# Fitting an antibody to an acidic acyl carrier protein

How do you grip a small protein whose hydrophobic side chains sit among carboxylates? Covering the greasy parts risks stripping water from charged neighbors, which then need other partners. That is the problem posed by this target, an acyl carrier protein from Actinomycetes.

Every structure and binding effect here is a model prediction, not an experimental finding.

Target sequence: MTIDDLRRILTECAGEDESVDLGGDILDTPFTELGYDSLALMETAARIEQEFGVAIPDDEFAELATPRAVLAAVSTAVSAAA

Starting antibody Fv: VH: EVKLVESGGGLVQPGGSLRLSCATSGFTFSDYLMAWVRQPPGKALEWLAFIDNKDYEYTTDYSASVKGRFTISRDNSQSILYLQMNTLRAEDSATYYCARLNYKGIPLDYWGQGTLVTVSA VL: QVLMTQTPLSLPVSLGDQASISCRSSQSPVGKGGGNLFEWYLQKPGQSPKLLIYKASNRASGVPDRFSGSGSGTDFTLKISRVEAEDLGVYYCFQIYLSKWTFGGGTKLEIK

The two are predicted to dock like this:
């Protein structure tokens, strides 16, 4: 999964009444500053699992505050499934 | 064991108010997103409100049907969820359930037994 | 608004039959992913709803393997391979999609 994959998924999981700007370097910007709540992030995680066939561990998901953390968690999950 | 127990339902006149409580145990309450759902007699389930966990500063959202009349809140020291219902209408008559959301994308994974609210003149 | 349409509204079956219940999401806006947070519940008479399936296809703890869920996007199906008496009740689909929370209208599974 690349940052462009995650950017697409985050855009698709944004609320209908929300406009989020994911342009530029978002890797270290907390999701709360990008305008996401826990619900939108639950939708994001479920979408990642559906598209990439990996699950982010429940106790680790709540600690994934940035896109960089999500990319790292997905990479670890792919390696563990191999 | 996760337990959710609602209370505070009863008979109320139109325009009246009630506060529902949901006592929780068996999990770290402040870490979880909580919700209220209702079911009018013989009808489908309807989501009403949620309140986020401490990492998201307990932000709230409401369905259009109750926004401005109902307030969801939580007492994290006592592990109790609340629903303050104002300006009650006949269509608010239902069984009210509290429910928990899991971080792993399991919305509404545990439900209480419900408390009945009847709004009649 | 997102609508969840369940079919059939009532499903009479004999014990041991296979049962199939469908749920369709109208999804708005079009083209966005659906079904990421999709669940099936059983509500037995006089009881609160109980989770059967989460993320469209995963059985909740303690749910017998005769229950299976499938589907993605806008169309989802719950199947019961061999209906037992304890399966009686109303089945609800549920989705959180783009922060909209929607239950289906319910399907009553009747033994007979």
């Amino acid at each position: 999964m690349t940052i462009d994959d995650l950017r697409r998924i985050l855009t698709e999981c944004a609320g209908e009444d929300e406009s989020v700007d994911l342009g530029g370097d978002i890797l270290d910007t907390p999701f709360t500053e990008l305008g996401y709540d826990s619900l939108a992030l639950m939708e994001t995680a479920a979408r990642i699992e559906q598209e990439f066939g990996v699950a982010i561990p429940d106790d680790e998901f709540a600690e994934l505050a940035t896109p960089r953390a999500v990319l790292a968690a997905v990479s670890t999950a792919v390696s563990a499934a191999a | 064991e996760v337990k959710l127990v609602e209370s505070g339902g009863g008979l109320v006149q139109p325009g009246g108010s009630l506060r529902l409580s949901c006592a929780t145990s068996g999990f770290t309450f402040s870490d979880y997103l909580m919700a209220w759902v209702r079911q009018p007699p013989g009808k489908a389930l309807e989501w009403l409100a949620f309140i986020d966990n401490k990492d998201y500063e307990y932000t709230t959202d409401y369905s259009a049907s109750v926004k401005g009349r109902f307030t969801i809140s939580r007492d994290n020291s006592q592990s109790i969820l609340y629903l303050q219902m104002n300006t009650l209408r006949a269509e608010d008559s239902a069984t009210y359930y509290c429910a928990r959301l899991n971080y792993k994308g399991i919305p509404l994974d545990y439900w209480g037994q419900g408390t009945l609210v009847t709004v009649s003149a | 608004q997102v609508l969840m349409t369940q079919t059939p509204l009532s499903l009479p079956v004999s014990l041991g039959d296979q049962a199939s219940i469908s749920c369709r999401s109208s999804q708005s806006p079009v083209g966005k992913g659906g079904g990421n947070l999709f669940e099936w519940y059983l509500q037995k008479p006089g009881q609160s709803p109980k989770l059967l399936i989460y993320k469209a296809s995963n059985r909740a703890s303690g749910v017998p393997d005769r229950f299976s869920g499938s589907g993605s996007g806008t169309d989802f199906t719950l199947k019961i391979s061999r209906v037992e008496a304890e399966d009686l009740g109303v089945y609800y689909c549920f989705q959180i999609y783009l922060s909209k929370w929607t239950f289906g209208g319910g399907t009553k599974l009747e033994i007979k």

Numbering runs sequentially along each chain. Antibody residues are marked VH or VL, and unmarked residues belong to the target.

At the start, VH F50, VL I96 and VL W101 surround L39, on a target helix. VH D52 hydrogen-bonds to S38, while VL L98 and VL S99 reach E43 through their backbones. Each trial modifies the best design so far.

## Trial 1: VH N102Q, VH K104G, VL P29L, VL L98F

According to the prediction, these replacements make the antibody worse at holding the target, and they are dropped. Beforehand, VH K104 (CDR-H3) rests against D58 and VL L98 (CDR-L3) against G15, while VH N102 and VL P29 make little or no contact. The variant has no reliable placement, so the cause remains open.

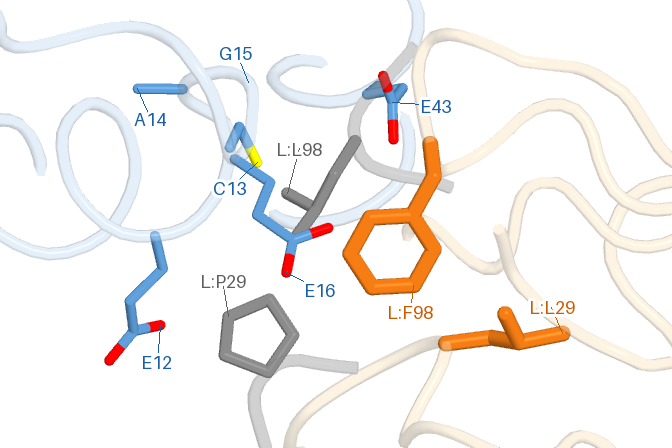
VL L98F and VL P29L on the earlier pose near G15 and E43, with old side chains gray, new ones orange and target residues blue. Throughout, dashed lines are the polar contacts of just the one model drawn; the discussion ignores those that don't recur across predictions.

## Trial 2: VH Y103N

With VH Y103N, affinity will probably stay about the same. The CDR-H3 tyrosine lies against A62, whereas the smaller asparagine only grazes M42, D58, D59 and A62. The ring seems to contribute little, and the starting design stays.

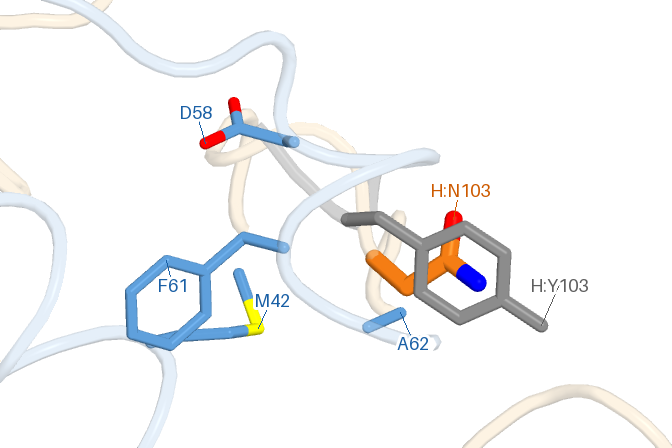
VH Y103N beside M42, D58, F61 and A62.

## Trial 3: VH F50L, VL N36Q, VL L37F, VL L98N

Taken together, these replacements appear to disfavor binding in the model and are discarded. They alter VH F50 at L39, VL L98 at G15, and VL L37 (CDR-L1), which covers M42, E43 and A46. VL N36 is peripheral. Reshaping so much hydrophobic contact may spoil the fit, but the new pose is too uncertain to tell.

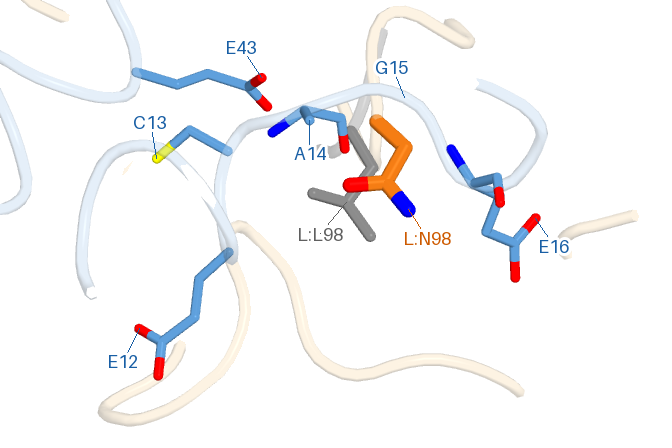
VL L98N near G15 and E43.

## Trial 4: VH G105D, VL N36G, VL Y97G, VL L98M

With these installed, the antibody is expected to be a far inferior binder, so none is kept. Apart from VL L98, the original residues only skim the target. Added negative charge and floppier loops are plausible liabilities, though no dependable pose emerges to support either idea.

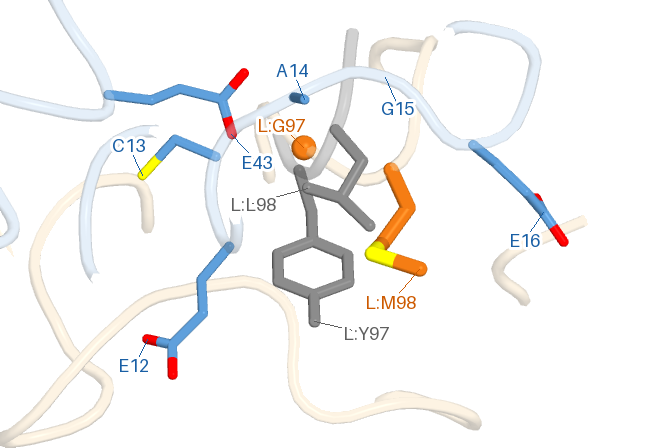
VL L98M and VL Y97G on the earlier pose near G15 and E43.

## Trial 5: VL G33W, VL I96Y

The predicted effect of this pair on binding is roughly null, and it is not adopted. The CDR-L1 tryptophan spreads over E43, A46, R47 and Q50, where glycine only brushed R47. The tyrosine retains isoleucine's contacts with L39 and E43, and VH L33 joins in at L39. These gains may be offset by losing the salt bridge from VL K55 to E49 and the hydrogen bond from VL S99 to E43.

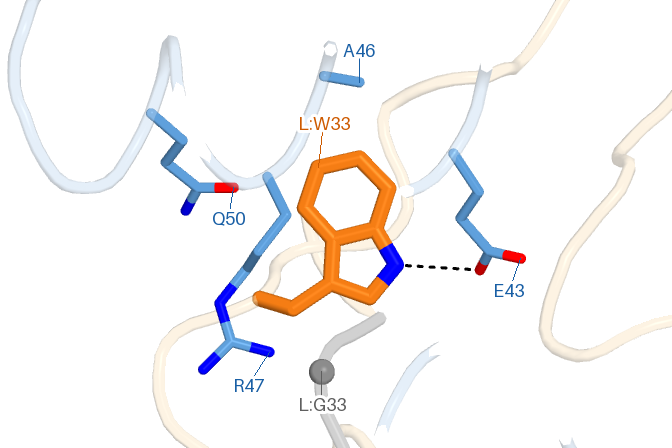
VL G33W beside E43, A46, R47 and Q50.

## Trial 6: VL Y97K, VL L98H

Modelled against the target, this variant shows a large loss in affinity and is set aside. Both replacements make CDR-L3 more polar where it meets G15 and E43. Lysine might seem a natural partner for that glutamate, but no credible complex forms to show such a pairing.

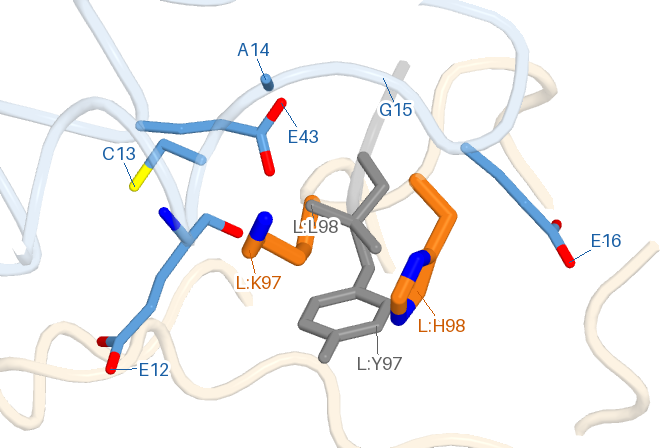
VL L98H and VL Y97K on the earlier pose near G15 and E43.

## Trial 7: VH Y56N, VL N36S, VL Y97D, VL S99T

According to the prediction, this set makes the antibody much worse at holding the target, and it is dropped. VH Y56 (CDR-H2) originally covers T32, D37, S38 and L41, a span asparagine could hardly match. The set also introduces a carboxylate near E43 and alters VL S99, which bonds to that residue. The pose is unresolved, so these remain suspects.

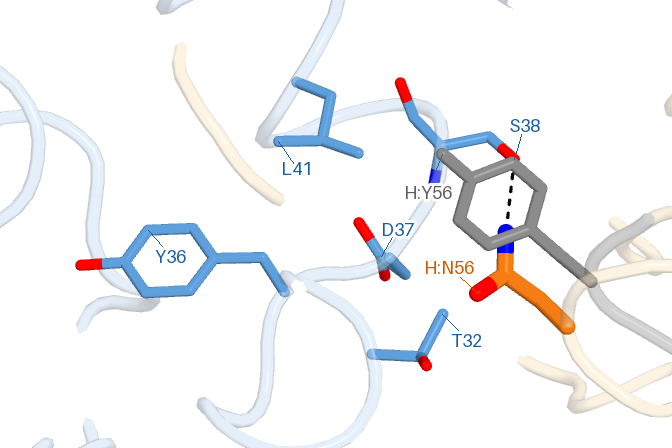
VH Y56N near T32, D37, S38 and L41.

## Trial 8: VH Y56N, VL G34N, VL L37N, VL Y97L

With these replacements, affinity will probably fall sharply, and the starting design stands. Small polar amides replace two broad contacts, VH Y56 around S38 and VL L37 around M42. The other two positions hardly reach the target. Lost packing is a reasonable guess, but the model cannot place this variant with confidence.

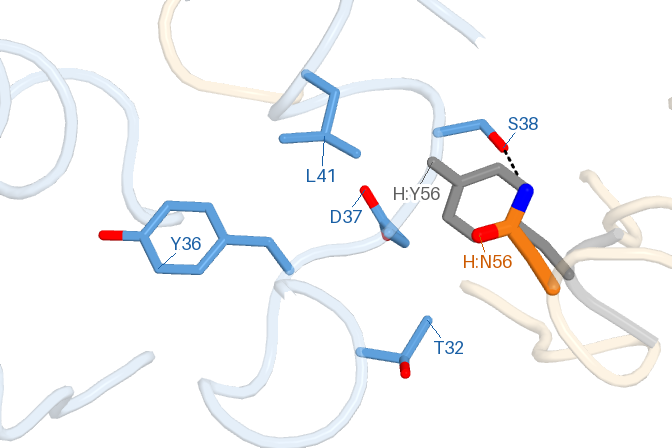
VH Y56N with T32, Y36, D37, S38 and L41.

## Trial 9: VH F50Y, VH D55R

Taken as a pair, these CDR-H2 replacements appear to favor binding in the model, giving a new best design so far. Tyrosine keeps the ring against L39 and adds a hydrogen bond to D37. Arginine replaces an aspartate with no lasting contact and bonds to the backbone of A62, and its charge should suit an acidic target. Either or both may explain the gain, which comes despite VH K104 leaving D58 and VL K55 leaving E49.

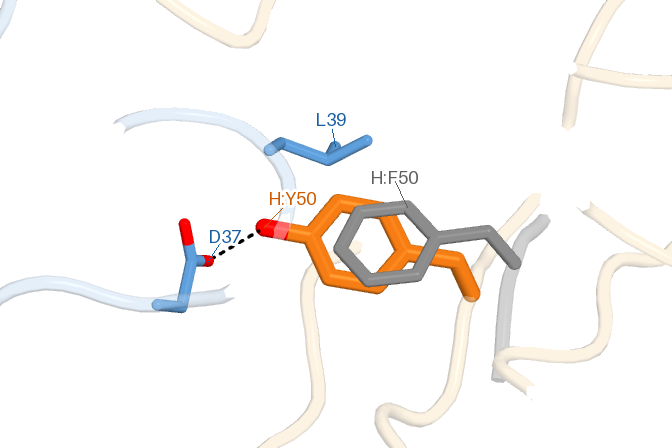
VH F50Y beside D37 and L39.

## Trial 10: VH Y103N

With VH Y103N installed, the antibody is predicted to be a superior binder, and the replacement is carried forward. In this background the tyrosine only grazes M42, D58 and D59, and asparagine makes no steady contact. Elsewhere, VL G33 gains a backbone hydrogen bond to E12. Local contacts do not explain the gain, and the neutral result in trial 2 suggests it depends on context.

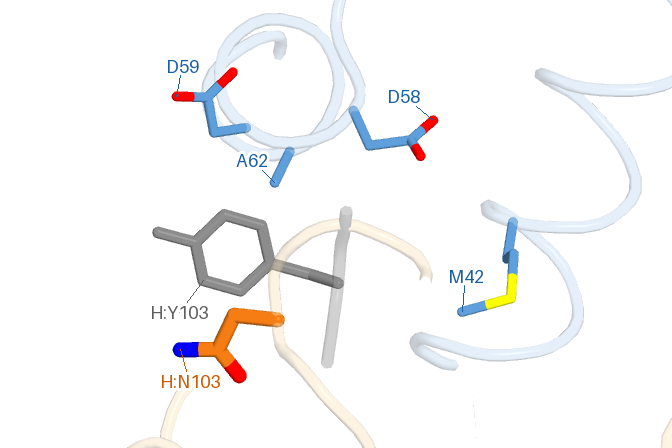
VH Y103N near M42, D58, D59 and A62.

## Trial 11: VL G31Y

The computed effect of VL G31Y on binding is unfavorable, so glycine stays. The glycine skims E12 and R47, while tyrosine finds no stable partner. VL N36 takes over from VL L37 at A46 and VL K55 regains E49, but the bond from VL G33 to E12 disappears. The ring may disturb CDR-L1 while adding no contact of its own.

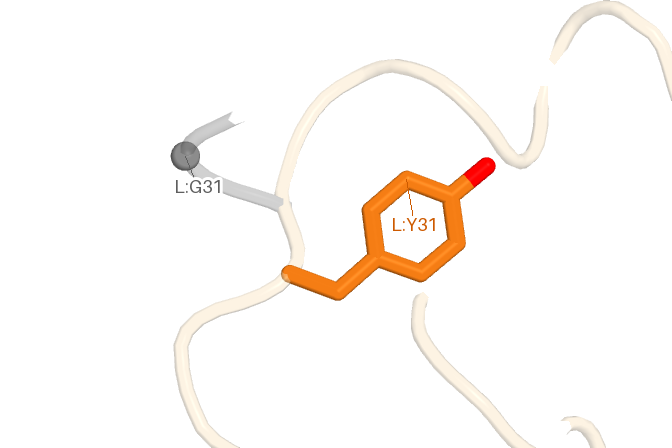
VL G31Y with the old binder laid onto the new pose, and no target residue close enough to draw.

## Trial 12: VH Y56S

Variant VH Y56S shows a loss in modelled affinity and is not kept. Serine hydrogen-bonds to S38 but gives up the ring's coverage of T32, D37, S38 and L41. VH L33 gains contact with S38, and VL G33 loses its bond to E12. This lone replacement suggests that broad packing here is worth more than a small polar contact.

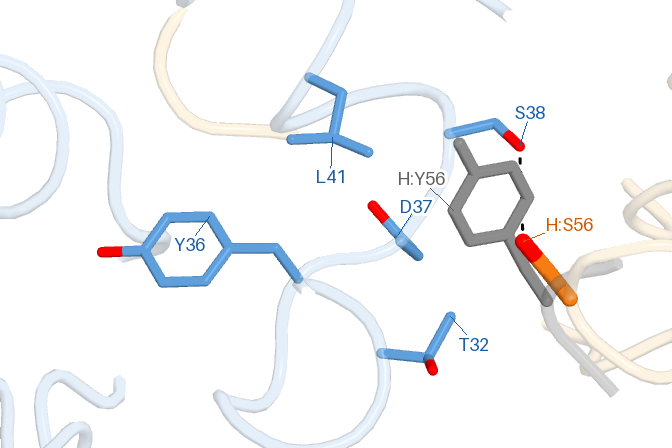
VH Y56S beside T32, D37, S38 and L41.

## Trial 13: VH Y50F, VL K32N, VL G33L, VL S57T

According to the prediction, this set makes the antibody worse at holding the target, and it is discarded. Phenylalanine still meets L39 but cannot hydrogen-bond to D37. VL L33 leans on R47, without glycine's backbone bond to E12. Neither VL N32 nor VL T57 engages the target, so the lost hydrogen bonds are the likeliest explanation.

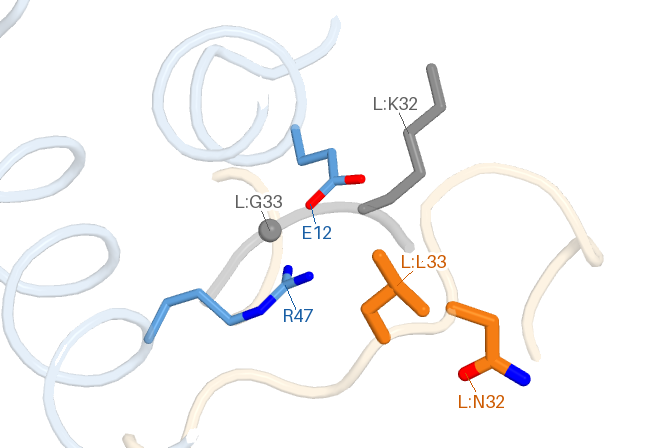
VL G33L and VL K32N near E12 and R47, with the old binder laid onto the new pose.

## Trial 14: VH L101K, VH K104E, VL G31Y, VL K32N

With these replacements, affinity will probably increase, and this becomes the best design so far. CDR-L1 leaves E12 and R47 for another patch. VL Y31 rests on E49, VL N32 and the VL G33 backbone hydrogen-bond to it, and VL V30 and VL N32 cover A46 as VL L37 withdraws.

In CDR-H3, VH K101 meets L39 where leucine met M42. VH E104 sits near the like-charged D59, presumably at a cost. The new grip on E49 may outweigh that, though no single replacement can be credited. Both VL replacements appeared in earlier losing variants, which again points to context.

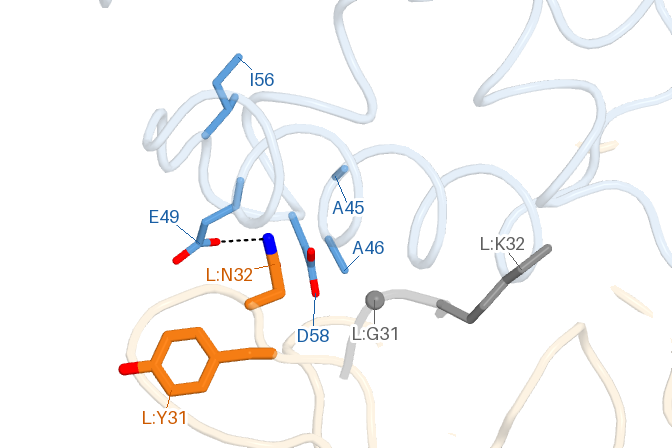
VL K32N and VL G31Y near A46 and E49, with the old binder laid onto the new pose.

## Trial 15: VH Y50F, VH D52E, VH K101M, VL L98F

Taken together, these appear to strongly disfavor binding in the model and are dropped. They remove the hydroxyl serving D37, lengthen the aspartate bonded to S38, neutralize the lysine at L39 and enlarge the leucine now against C13. Each looks modest, but all alter existing contacts, and no trustworthy pose remains to separate their effects.

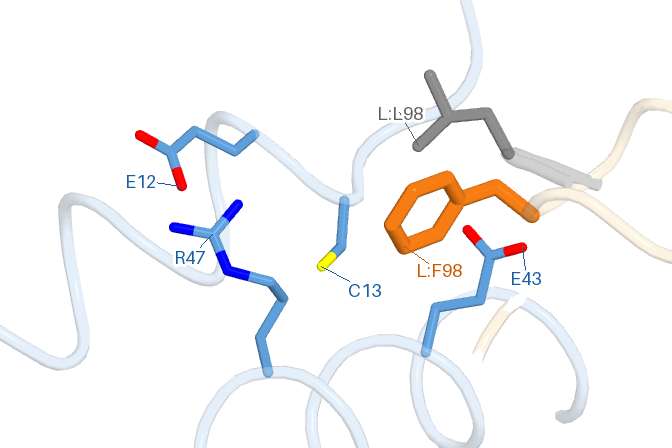
VL L98F on the earlier pose near C13 and E43.

## Trial 16: VH Y50F, VH R55S, VL Y97I, VL S99A

With these installed, the antibody is expected to be a far inferior binder, so they are not kept. The hydrogen bonds from VH 50 to D37 and VH 55 to A62 vanish. VL I97, like the tyrosine, only brushes E43, while VL 99 moves from L39 to A40 and bonds to E43 through its backbone.

The pose shifts: VH K67 loses its salt bridge to D17, VH D61 approaches the like-charged D37, and VL L37 displaces VL V30 and VL N32 at A46. The poorer polar pairing plausibly contributes to the loss.

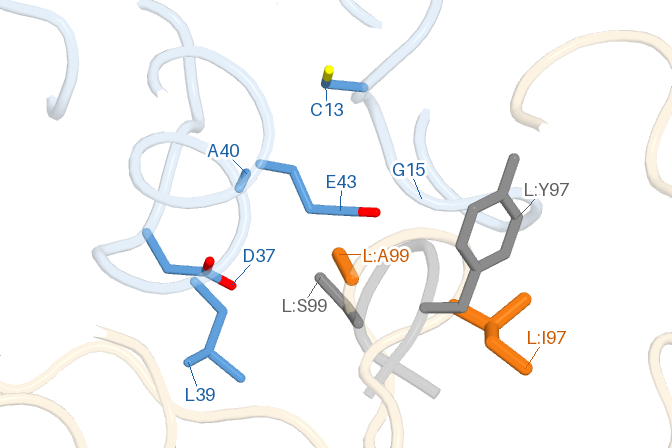
VL S99A and VL Y97I near L39, A40 and E43.

## The resulting design

The overall best comes from trial 14. It carries VH F50Y, D55R, L101K, Y103N and K104E, plus VL G31Y and K32N. Its modelled interface is confident, and it is predicted to bind far better than the start.

Final sequence: VH: EVKLVESGGGLVQPGGSLRLSCATSGFTFSDYLMAWVRQPPGKALEWLAYIDNKRYEYTTDYSASVKGRFTISRDNSQSILYLQMNTLRAEDSATYYCARKNNEGIPLDYWGQGTLVTVSA VL: QVLMTQTPLSLPVSLGDQASISCRSSQSPVYNGGGNLFEWYLQKPGQSPKLLIYKASNRASGVPDRFSGSGSGTDFTLKISRVEAEDLGVYYCFQIYLSKWTFGGGTKLEIK

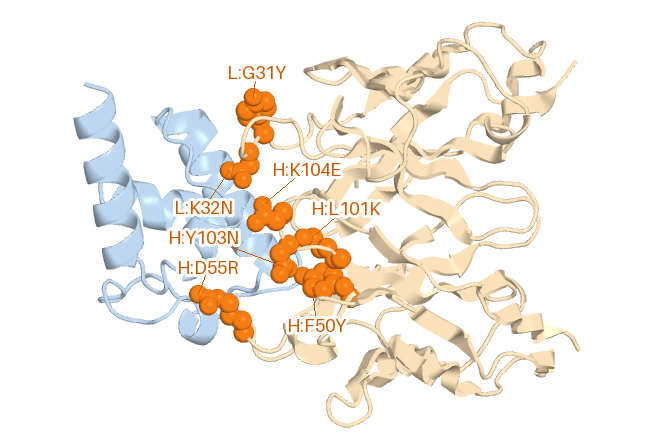
The final complex, with the target pale blue, the binder pale orange and side chains that differ from the start as orange spheres.

## What this target wants

The predictions favor a largely hydrophobic pocket around L39, built from VH L33, VH Y50, VL I96 and VL W101, with VL L37 covering M42. They favor a broad ring at VH 56 and hydrogen-bonding side chains nearby: tyrosine at VH 50 for D37, aspartate at VH 52 for S38 and arginine at VH 55 for the A62 backbone. At the edges, the favored design puts VL Y31 and VL N32 against E49, and lysines at VH 67 and VL 100 against D17.

The predictions argue against shrinking VH Y56 or adding bulk that finds no partner. They also suggest leaving VL Y97 and VL L98 alone beside E43, since every variant changing either fares worse, although neither is tested singly. Charge alone is a poor guide, because the favored design tolerates acids near D17, D37 and D59.